A protein surface that mixes exposed backbone, charged side chains and small nonpolar patches poses a problem of fit: a binder must replace the water around the polar groups while covering the greasy ones beside them. The site considered here, on the UPF0178 protein lpl0088 of Legionella pneumophila, is such a surface, and the binder is an antibody Fv. All structures and effects described are computed predictions, not measurements, and real binding may differ.

Target sequence: MTIWVDADACPKMIKDILFRAAIRTNTNLILVANSYLTYPNSPFIRSILVEKGYDRADHYITSHMKAKDLVITADIPLAAEVIVKQGLAMSPRGELFTANNIKQRLTLRDINEQLRSAGERTGGPSALSAKEKTSFANALDRWLAKNK

Starting Fv: VH: QVQLLESGGKLVKPGGSLRLSCAASGFTFSEYEMIWIRQAPGKGLEWISYINFLDSLAIYADSLMGRFTISRDNAKNSLYLQMNSLRTEDTAVYYCARITRLTVPGSGTAYAFDHWGQGTLVTVSS VL: DIVMTQSPLSLPVTPGEPASISCRSSQSLDDEIPPNDLEWYLQKPGQSPQLLIYLASNRFSGVPDRFSGSGSGTDFTLKISRVEAEDAGVYYCMQFNQGRATFGGGTKVEIK

Predicted complex (target, then binder):
Amino acid sequence: MTIWVDADACPKMIKDILFRAAIRTNTNLILVANSYLTYPNSPFIRSILVEKGYDRADHYITSHMKAKDLVITADIPLAAEVIVKQGLAMSPRGELFTANNIKQRLTLRDINEQLRSAGERTGGPSALSAKEKTSFANALDRWLAKNK
Amino acid sequence: QVQLLESGGKLVKPGGSLRLSCAASGFTFSEYEMIWIRQAPGKGLEWISYINFLDSLAIYADSLMGRFTISRDNAKNSLYLQMNSLRTEDTAVYYCARITRLTVPGSGTAYAFDHWGQGTLVTVSS
Amino acid sequence: DIVMTQSPLSLPVTPGEPASISCRSSQSLDDEIPPNDLEWYLQKPGQSPQLLIYLASNRFSGVPDRFSGSGSGTDFTLKISRVEAEDAGVYYCMQFNQGRATFGGGTKVEIK
């Protein structure tokens, strides 16, 4: 089972947690990016370089992932596709996307885009807190424990 | 200059035990994952085991059936292979090797063994 | 387990002539991430192996350009365009995935 990440969109603190987890548990971690990445010399951590462009990393991930893989993303359309492919999607803030909540999340995303187009403020995401970093680490550990 | 030096190979009777060492220098040992490979006389290369740089998990060839244990001491820049219940078919030159990341722009990354020690001979015979 | 099969077992070559070595995997490497992560090593007489080619076709640092790798899926080839005396030795293909390595049986290149 493999963990997938759009590394260009993932906060460094979350990537560092992922690096340590992959090494500690010998779990495959694939970093998809359009630029050079720095990461530990573990053969369980690999990068894939994609062309610059809209959704290029997302397309690579959805084309190569398998059922039960974990995808780290804040991108709601990607999370929805991952669930359709019987994978698990988790945000960098530790939120698990489910079939139940993904419809509501897509609807909220569409509303926020409409509000931004109309000039309304939607209250964009804040920087990651220590609590959110811990929440992500704990959620990741639960997934790793289930997939031994 | 990167160097790996194996030691501890000698003549051992079947059923015996032996500990091999691999001394590393010229690089930051704690940042690299390591592997053991052996070569029986006149034969090809055979992978033995892998260890991550945290010394938390190791992987072994199924043919070893739990008789060997890989370990490392990052403070001493050293890799070890504990071999128990030795058999005549374990007679080989044992190499340690460093795993390195190699990046291909426009493609991705591969891992390969860029530095090998000179090997140490283990002979298992009555 | 994946099996790597090399041919020929022995390859006598006249200096200055080309050489070609085949490696076949029991499973397609097209599904690897990245695809076709296959390496070639040379073991010269009395020496440790040295890396030549990685990711099927990329020369390692310091490897002469007379060495080239190609292939995909199950079939891979190492070519030496003009063999030199120092190229004598045993060539191994290798696949390394999830911390496990598998070597081919080797091809002995001999200079006539």

Numbering is sequential along each chain. Binder residues are marked HC (heavy chain) or LC (light chain), and unmarked residues belong to the target. Each variant is made from, and compared with, the best design so far, called the template.

The variant with phenylalanine in place of LC Pro35, in CDR-L1, is predicted to enhance affinity. Proline makes no steady contact, and the new ring only grazes Arg46. The benefit may be indirect, since removing proline frees the backbone: LC Glu32 now meets Lys66, and LC Pro34 shifts from Ile48 to Ile30. This variant becomes the template.

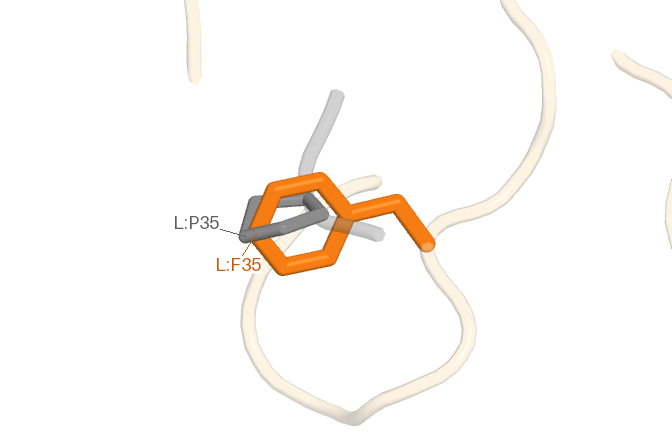
Phenylalanine (orange) in place of LC Pro35 (gray), with no target residue, blue in other close-ups, near enough to draw. Only one of the repeated predictions is pictured each time, with dashes for its possible hydrogen bonds; only those that persist from model to model count as bonds in the text.

With tryptophan in place of HC Phe53, in CDR-H2, the binder is expected to hold the target far less tightly. Phenylalanine lies against Ile23, Pro40, Asn41 and Ser42, whereas the variant cannot be placed reliably. The indole is probably too bulky for this space between a helix and a loop.

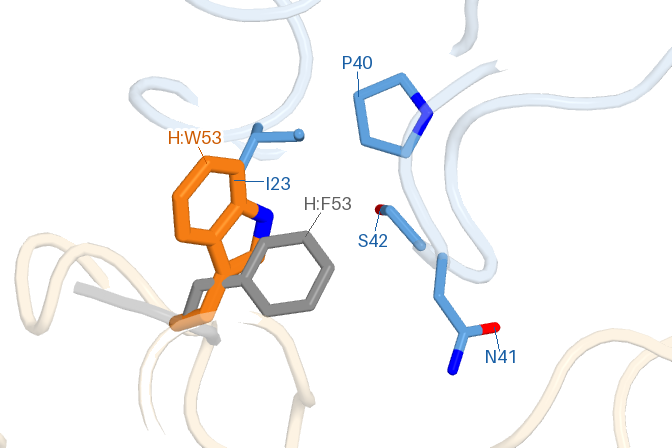
Tryptophan in place of HC Phe53, with Ile23, Pro40, Asn41 and Ser42.

In the variant with isoleucine in place of HC Leu54, lysine in place of HC Leu57 and serine in place of HC Gly106, predicted recognition improves. In CDR-H2, isoleucine settles against Arg20, Ile23 and Arg24, where the template's leucine has no lasting contact. The lysine only brushes the Thr25 and Asn26 that its predecessor covers, and the CDR-H3 serine lacks glycine's backbone hydrogen bond to Tyr36. Better packing on the helix is a plausible cause, though it is not isolated. All three substitutions are kept.

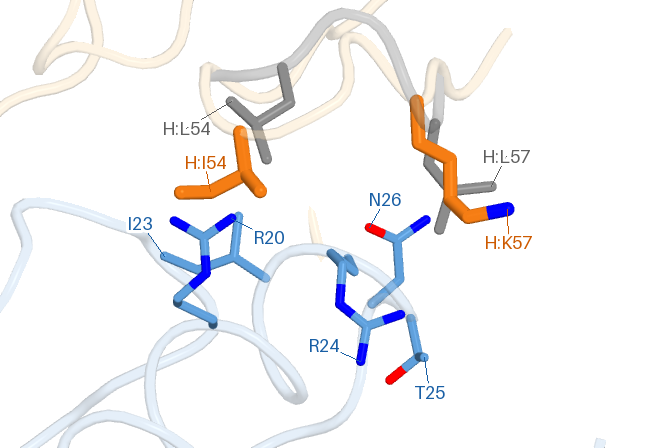
Lysine in place of HC Leu57 and isoleucine in place of HC Leu54, with Arg20 and Ile23 to Asn26.

If aspartate goes in place of HC Pro105, in CDR-H3, the template is expected to be roughly matched. Proline only skims Tyr36 and Leu49, and aspartate finds no steady partner, so little seems at stake here. The proline stays.

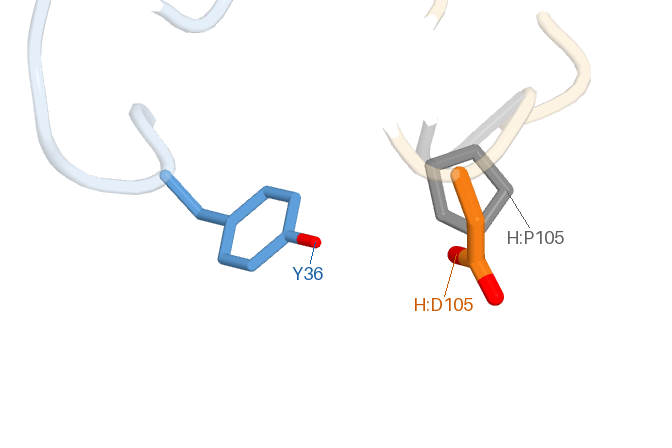
Aspartate in place of HC Pro105, with Tyr36.

A variant with arginine in place of HC Tyr32, phenylalanine in place of HC Asn52, leucine in place of HC Tyr111 and aspartate in place of LC Pro34 is predicted to lower affinity sharply. No dependable complex emerges. In the template, HC Tyr32 rests on Asn41 and LC Pro34 on Asn28, Ile30 and Arg46. HC Asn52 hydrogen-bonds to the backbone of Ile23, and HC Tyr111 to that of Ser42 and Ile45. Nonpolar side chains cannot make such bonds, but no single substitution can be blamed.

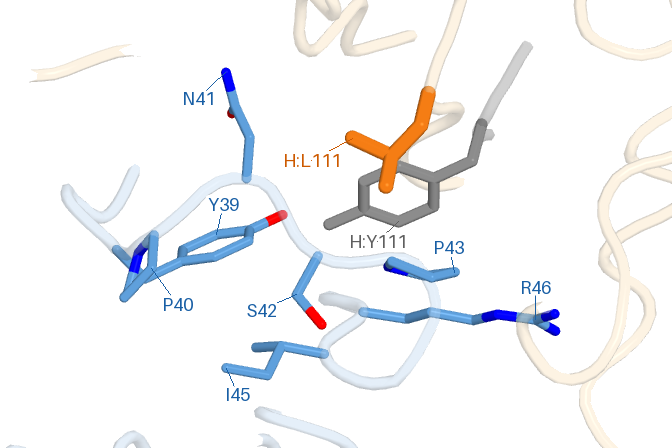
Leucine in place of HC Tyr111, with Tyr39 to Pro43, Ile45 and Arg46.

With glutamine in place of HC Arg101, valine in place of HC Pro105, serine in place of HC Thr109 and phenylalanine in place of LC Asp37, modelled binding is much weaker. Glutamine stays against Tyr39 but lacks arginine's hydrogen bonds to the backbone of Tyr39 and Pro40. Phenylalanine gives up the CDR-L1 salt bridge to Arg46. These losses apparently outweigh new hydrogen bonds from the valine backbone to Tyr36 and from serine to Tyr39.

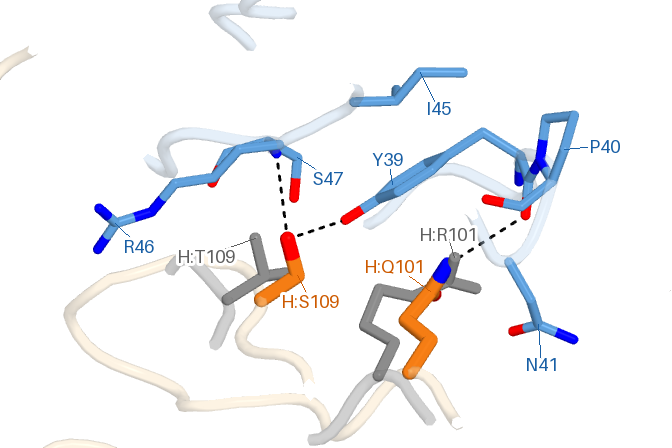
Glutamine in place of HC Arg101 and serine in place of HC Thr109, with Tyr39 to Asn41 and Ile45 to Ser47.

In the variant with tryptophan in place of HC Tyr50, in CDR-H2, computed recognition is poorer. Tyrosine covers Pro43 and Phe44, while tryptophan keeps Phe44 but trades Pro43 for Asn26. Proline is a good partner for an aromatic face, and a polar amide is probably a poor exchange.

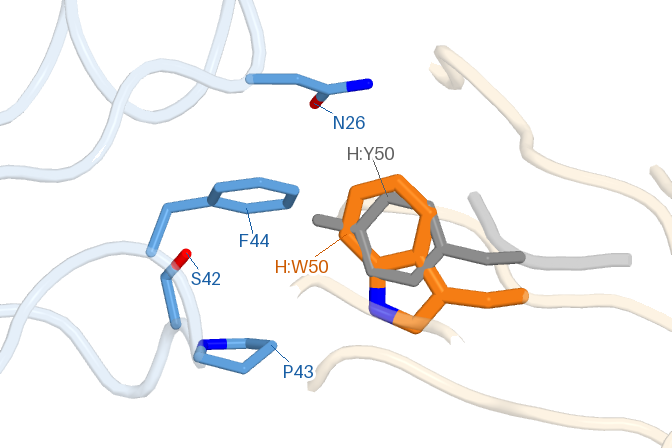
Tryptophan in place of HC Tyr50, with Asn26, Ser42, Pro43 and Phe44.

If histidine goes in place of HC Tyr32, in CDR-H1, the template is predicted to remain by far the better binder. Histidine still lies against Asn41 and even adds a hydrogen bond to it, while LC Glu32 leaves Lys66. These contacts do not explain so large a loss.

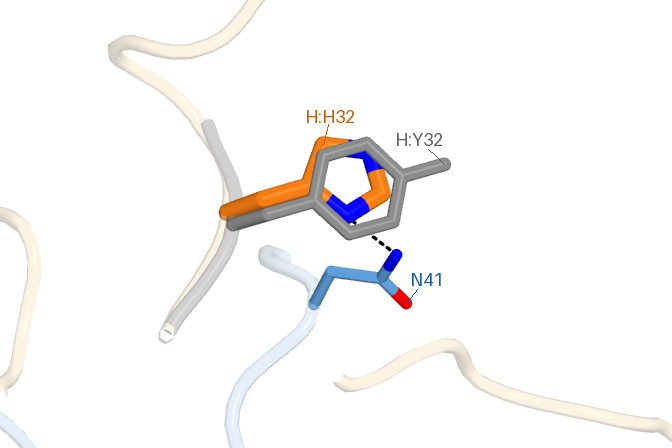
Histidine in place of HC Tyr32, with Asn41.

The variant with tyrosine in place of HC Phe53 is modelled as affinity-enhancing. The ring moves from Ile23 and Pro40 onto Asn41 and hydrogen-bonds to its backbone. HC Arg101 also gains a bond to Asn41, although HC Tyr32 loses its contact there. Unlike tryptophan, tyrosine adds a donor with little extra bulk, which seems to suit this space. This variant becomes the template.

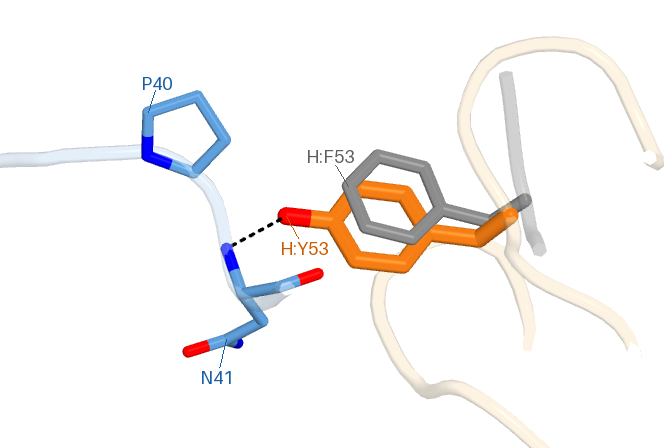
Tyrosine in place of HC Phe53, with Pro40 and Asn41.

With glutamine in place of HC Arg101, arginine in place of HC Thr109, isoleucine in place of LC Phe35 and arginine in place of LC Phe96, the Fv is expected to bind far less tightly. Glutamine preserves the bonds to the Tyr39 and Pro40 backbone this time, and isoleucine still reaches Arg46 and Ile48. However, HC Arg109 leaves the strand at Arg46 and Ser47 for Tyr36, Leu37 and Tyr39, while LC Arg96 abandons Pro43 and brings positive charge near Arg46. Repulsion and the loosened hold on the strand may both contribute.

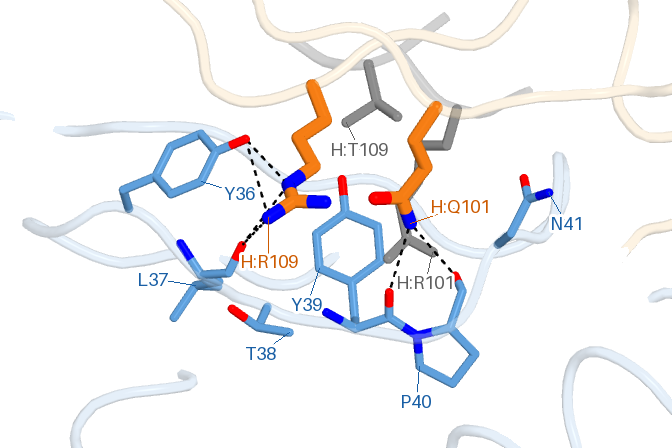
Arginine in place of HC Thr109 and glutamine in place of HC Arg101, with Tyr36 to Asn41.

In the variant with leucine in place of LC Phe96, in CDR-L3, predicted recognition is much poorer. Phenylalanine sits against Pro43 and its backbone hydrogen-bonds to Arg46, whereas leucine retains only a glancing contact with Arg46. Hydrophobicity alone seems insufficient, and the reach and flat face of the ring probably matter.

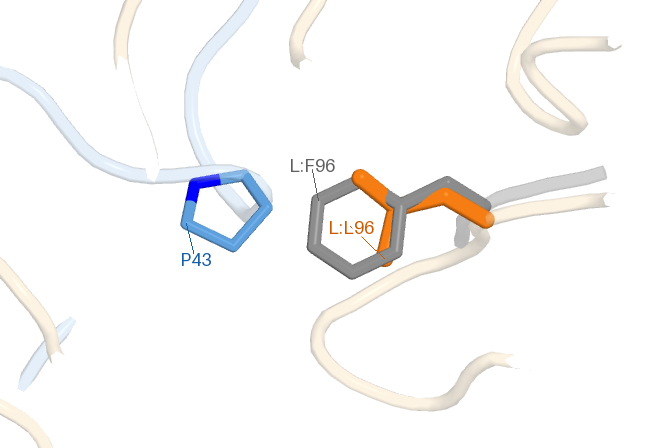
Leucine in place of LC Phe96, with Pro43.

If asparagine goes in place of HC Asp55, in CDR-H2, computed binding about equals the template's. Aspartate has no steady partner, while asparagine lies against Arg24 and bonds to its backbone. HC Lys57 loses its own bond to that backbone, so the exchange may simply cancel. The template is unchanged.

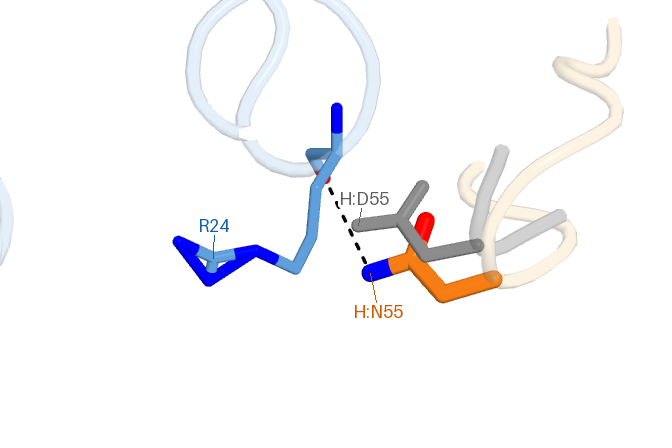
Asparagine in place of HC Asp55, with Arg24.

The variant with alanine in place of HC Thr100, in CDR-H3, is predicted to lower affinity. Threonine makes no lasting contact, and alanine scarcely reaches Asn41. Neighbours rearrange, with HC Tyr32 gaining packing against Asn41 and HC Glu33 and HC Tyr53 losing it, but the contacts offer no clear cause.

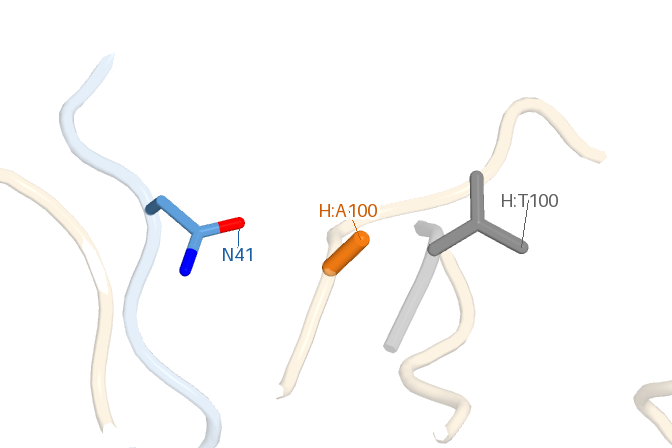
Alanine in place of HC Thr100, with Asn41.

With phenylalanine in place of HC Tyr53, isoleucine in place of HC Phe113 and glycine in place of LC Asp37, modelled binding is far weaker, and the arrangement of the complex is uncertain. The hydroxyl near the Asn41 backbone and the carboxylate paired with Arg46 are both removed. HC Phe113 has no steady target contact but may support CDR-H3. Their separate shares are unknown.

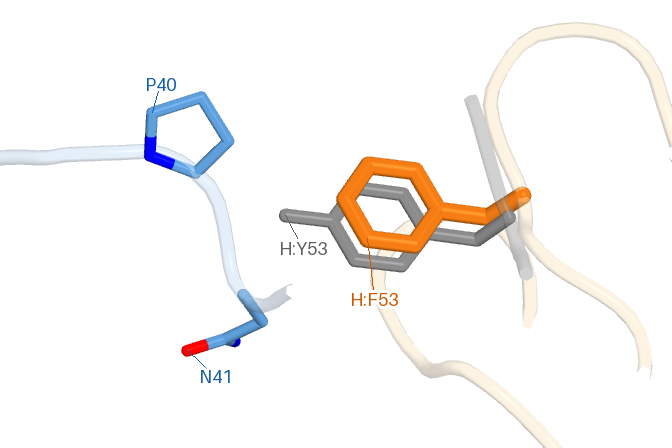
Phenylalanine in place of HC Tyr53, with Pro40 and Asn41.

In the variant with glutamine in place of HC Arg101, glycine in place of HC Ser106 and proline in place of LC Phe35, expected recognition falls far below the template's. Glutamine loses the bonds to the Tyr39 and Pro40 backbone, and glycine loses the backbone pairing that serine now makes with Leu49. Proline gives up the packing that phenylalanine has acquired along Arg46, Ser47 and Ile48. The hold on loop and strand probably weakens together.

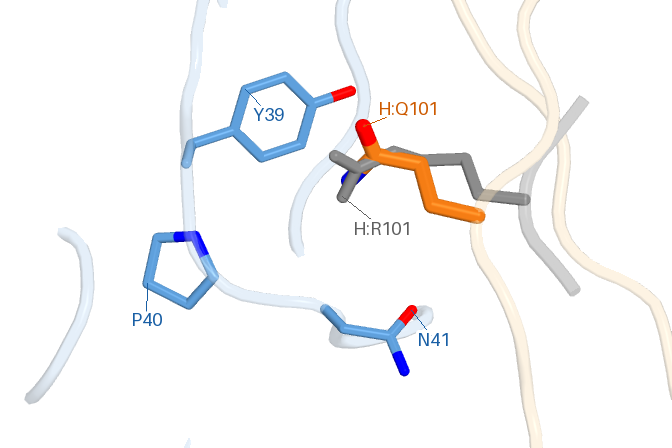
Glutamine in place of HC Arg101, with Tyr39, Pro40 and Asn41.

If tyrosine goes in place of HC Lys57, valine in place of HC Ser106, histidine in place of HC Tyr111 and tryptophan in place of LC Phe35, the template is predicted to be much the better binder. The variant has no trustworthy placement. At risk are the lysine's bonds to Arg24 and Asn26, the serine's to Leu49, the phenylalanine's strand packing, and the tyrosine's broad contact from Asn41 to Arg46. Both variants that replace HC Tyr111 behave this way, which suggests its importance without isolating it.

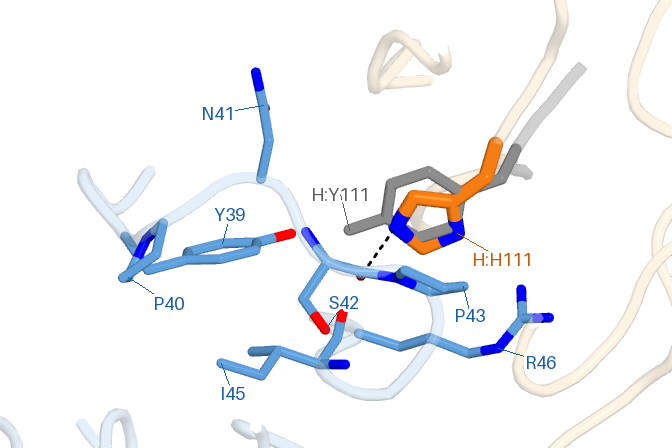
Histidine in place of HC Tyr111, with Tyr39 to Pro43, Ile45 and Arg46.

A variant with asparagine in place of HC Asp55, alanine in place of HC Thr100, serine in place of HC Thr103 and aspartate in place of LC Asn97 is computed to enhance affinity. Asparagine again bonds to the Arg24 backbone, and alanine grazes Asn41. Serine gives up faint contacts with Tyr39 and Ser47, and aspartate those with Asn28 and Arg46. Since the first two substitutions are respectively neutral and unfavorable alone, the gain presumably comes from the other two or from the combination, though the contacts do not show how. All four are kept.

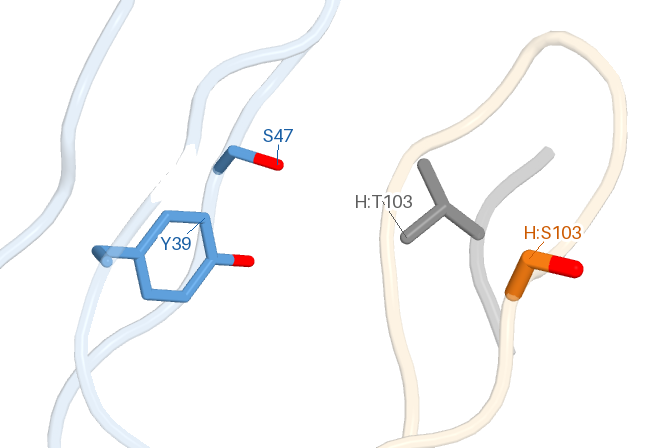
Serine in place of HC Thr103, with Tyr39 and Ser47.

This variant is the best overall, with a confidently modelled interface and predicted binding far better than that of the starting Fv.

Final Fv: VH: QVQLLESGGKLVKPGGSLRLSCAASGFTFSEYEMIWIRQAPGKGLEWISYINYINSKAIYADSLMGRFTISRDNAKNSLYLQMNSLRTEDTAVYYCARIARLSVPSSGTAYAFDHWGQGTLVTVSS VL: DIVMTQSPLSLPVTPGEPASISCRSSQSLDDEIPFNDLEWYLQKPGQSPQLLIYLASNRFSGVPDRFSGSGSGTDFTLKISRVEAEDAGVYYCMQFDQGRATFGGGTKVEIK

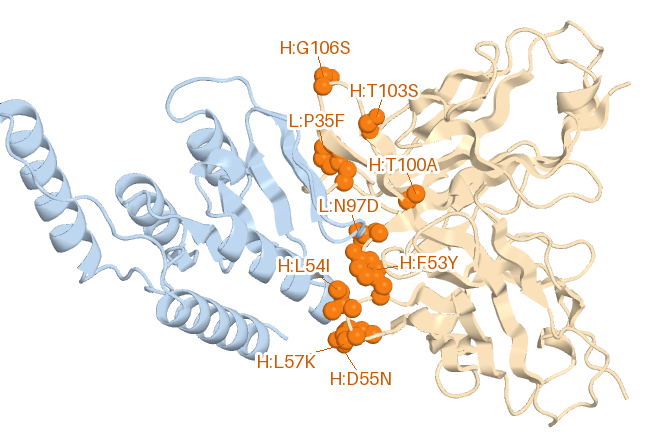
The final complex, with the target pale blue, the binder pale orange and side chains that differ from the start as orange spheres.

The predictions favor a binder that surrounds the stretch from Tyr39 to Arg46 with aromatic rings and hydrogen-bond donors. HC Tyr53, HC Arg101 and HC Tyr111 bond to its backbone, while HC Tyr32 and HC Glu33 attend to Asn41. HC Tyr50 and LC Phe96 cover Pro43, and LC Asp37 answers the charge of Arg46. Single substitutions support tyrosine at HC 32, 50 and 53 and phenylalanine at LC 35 and 96. The case for HC Arg101, HC Tyr111 and LC Asp37, and for nonpolar HC Ile54 against the helix at Ile23, rests on contacts and combined changes.

The predictions disfavor enlarging the rings at HC 50 or 53 to tryptophan, histidine at HC 32 and leucine at LC 96. Less directly, they also argue against removing the donors that meet the target backbone, or leaving Arg46 without its carboxylate or beside another positive charge.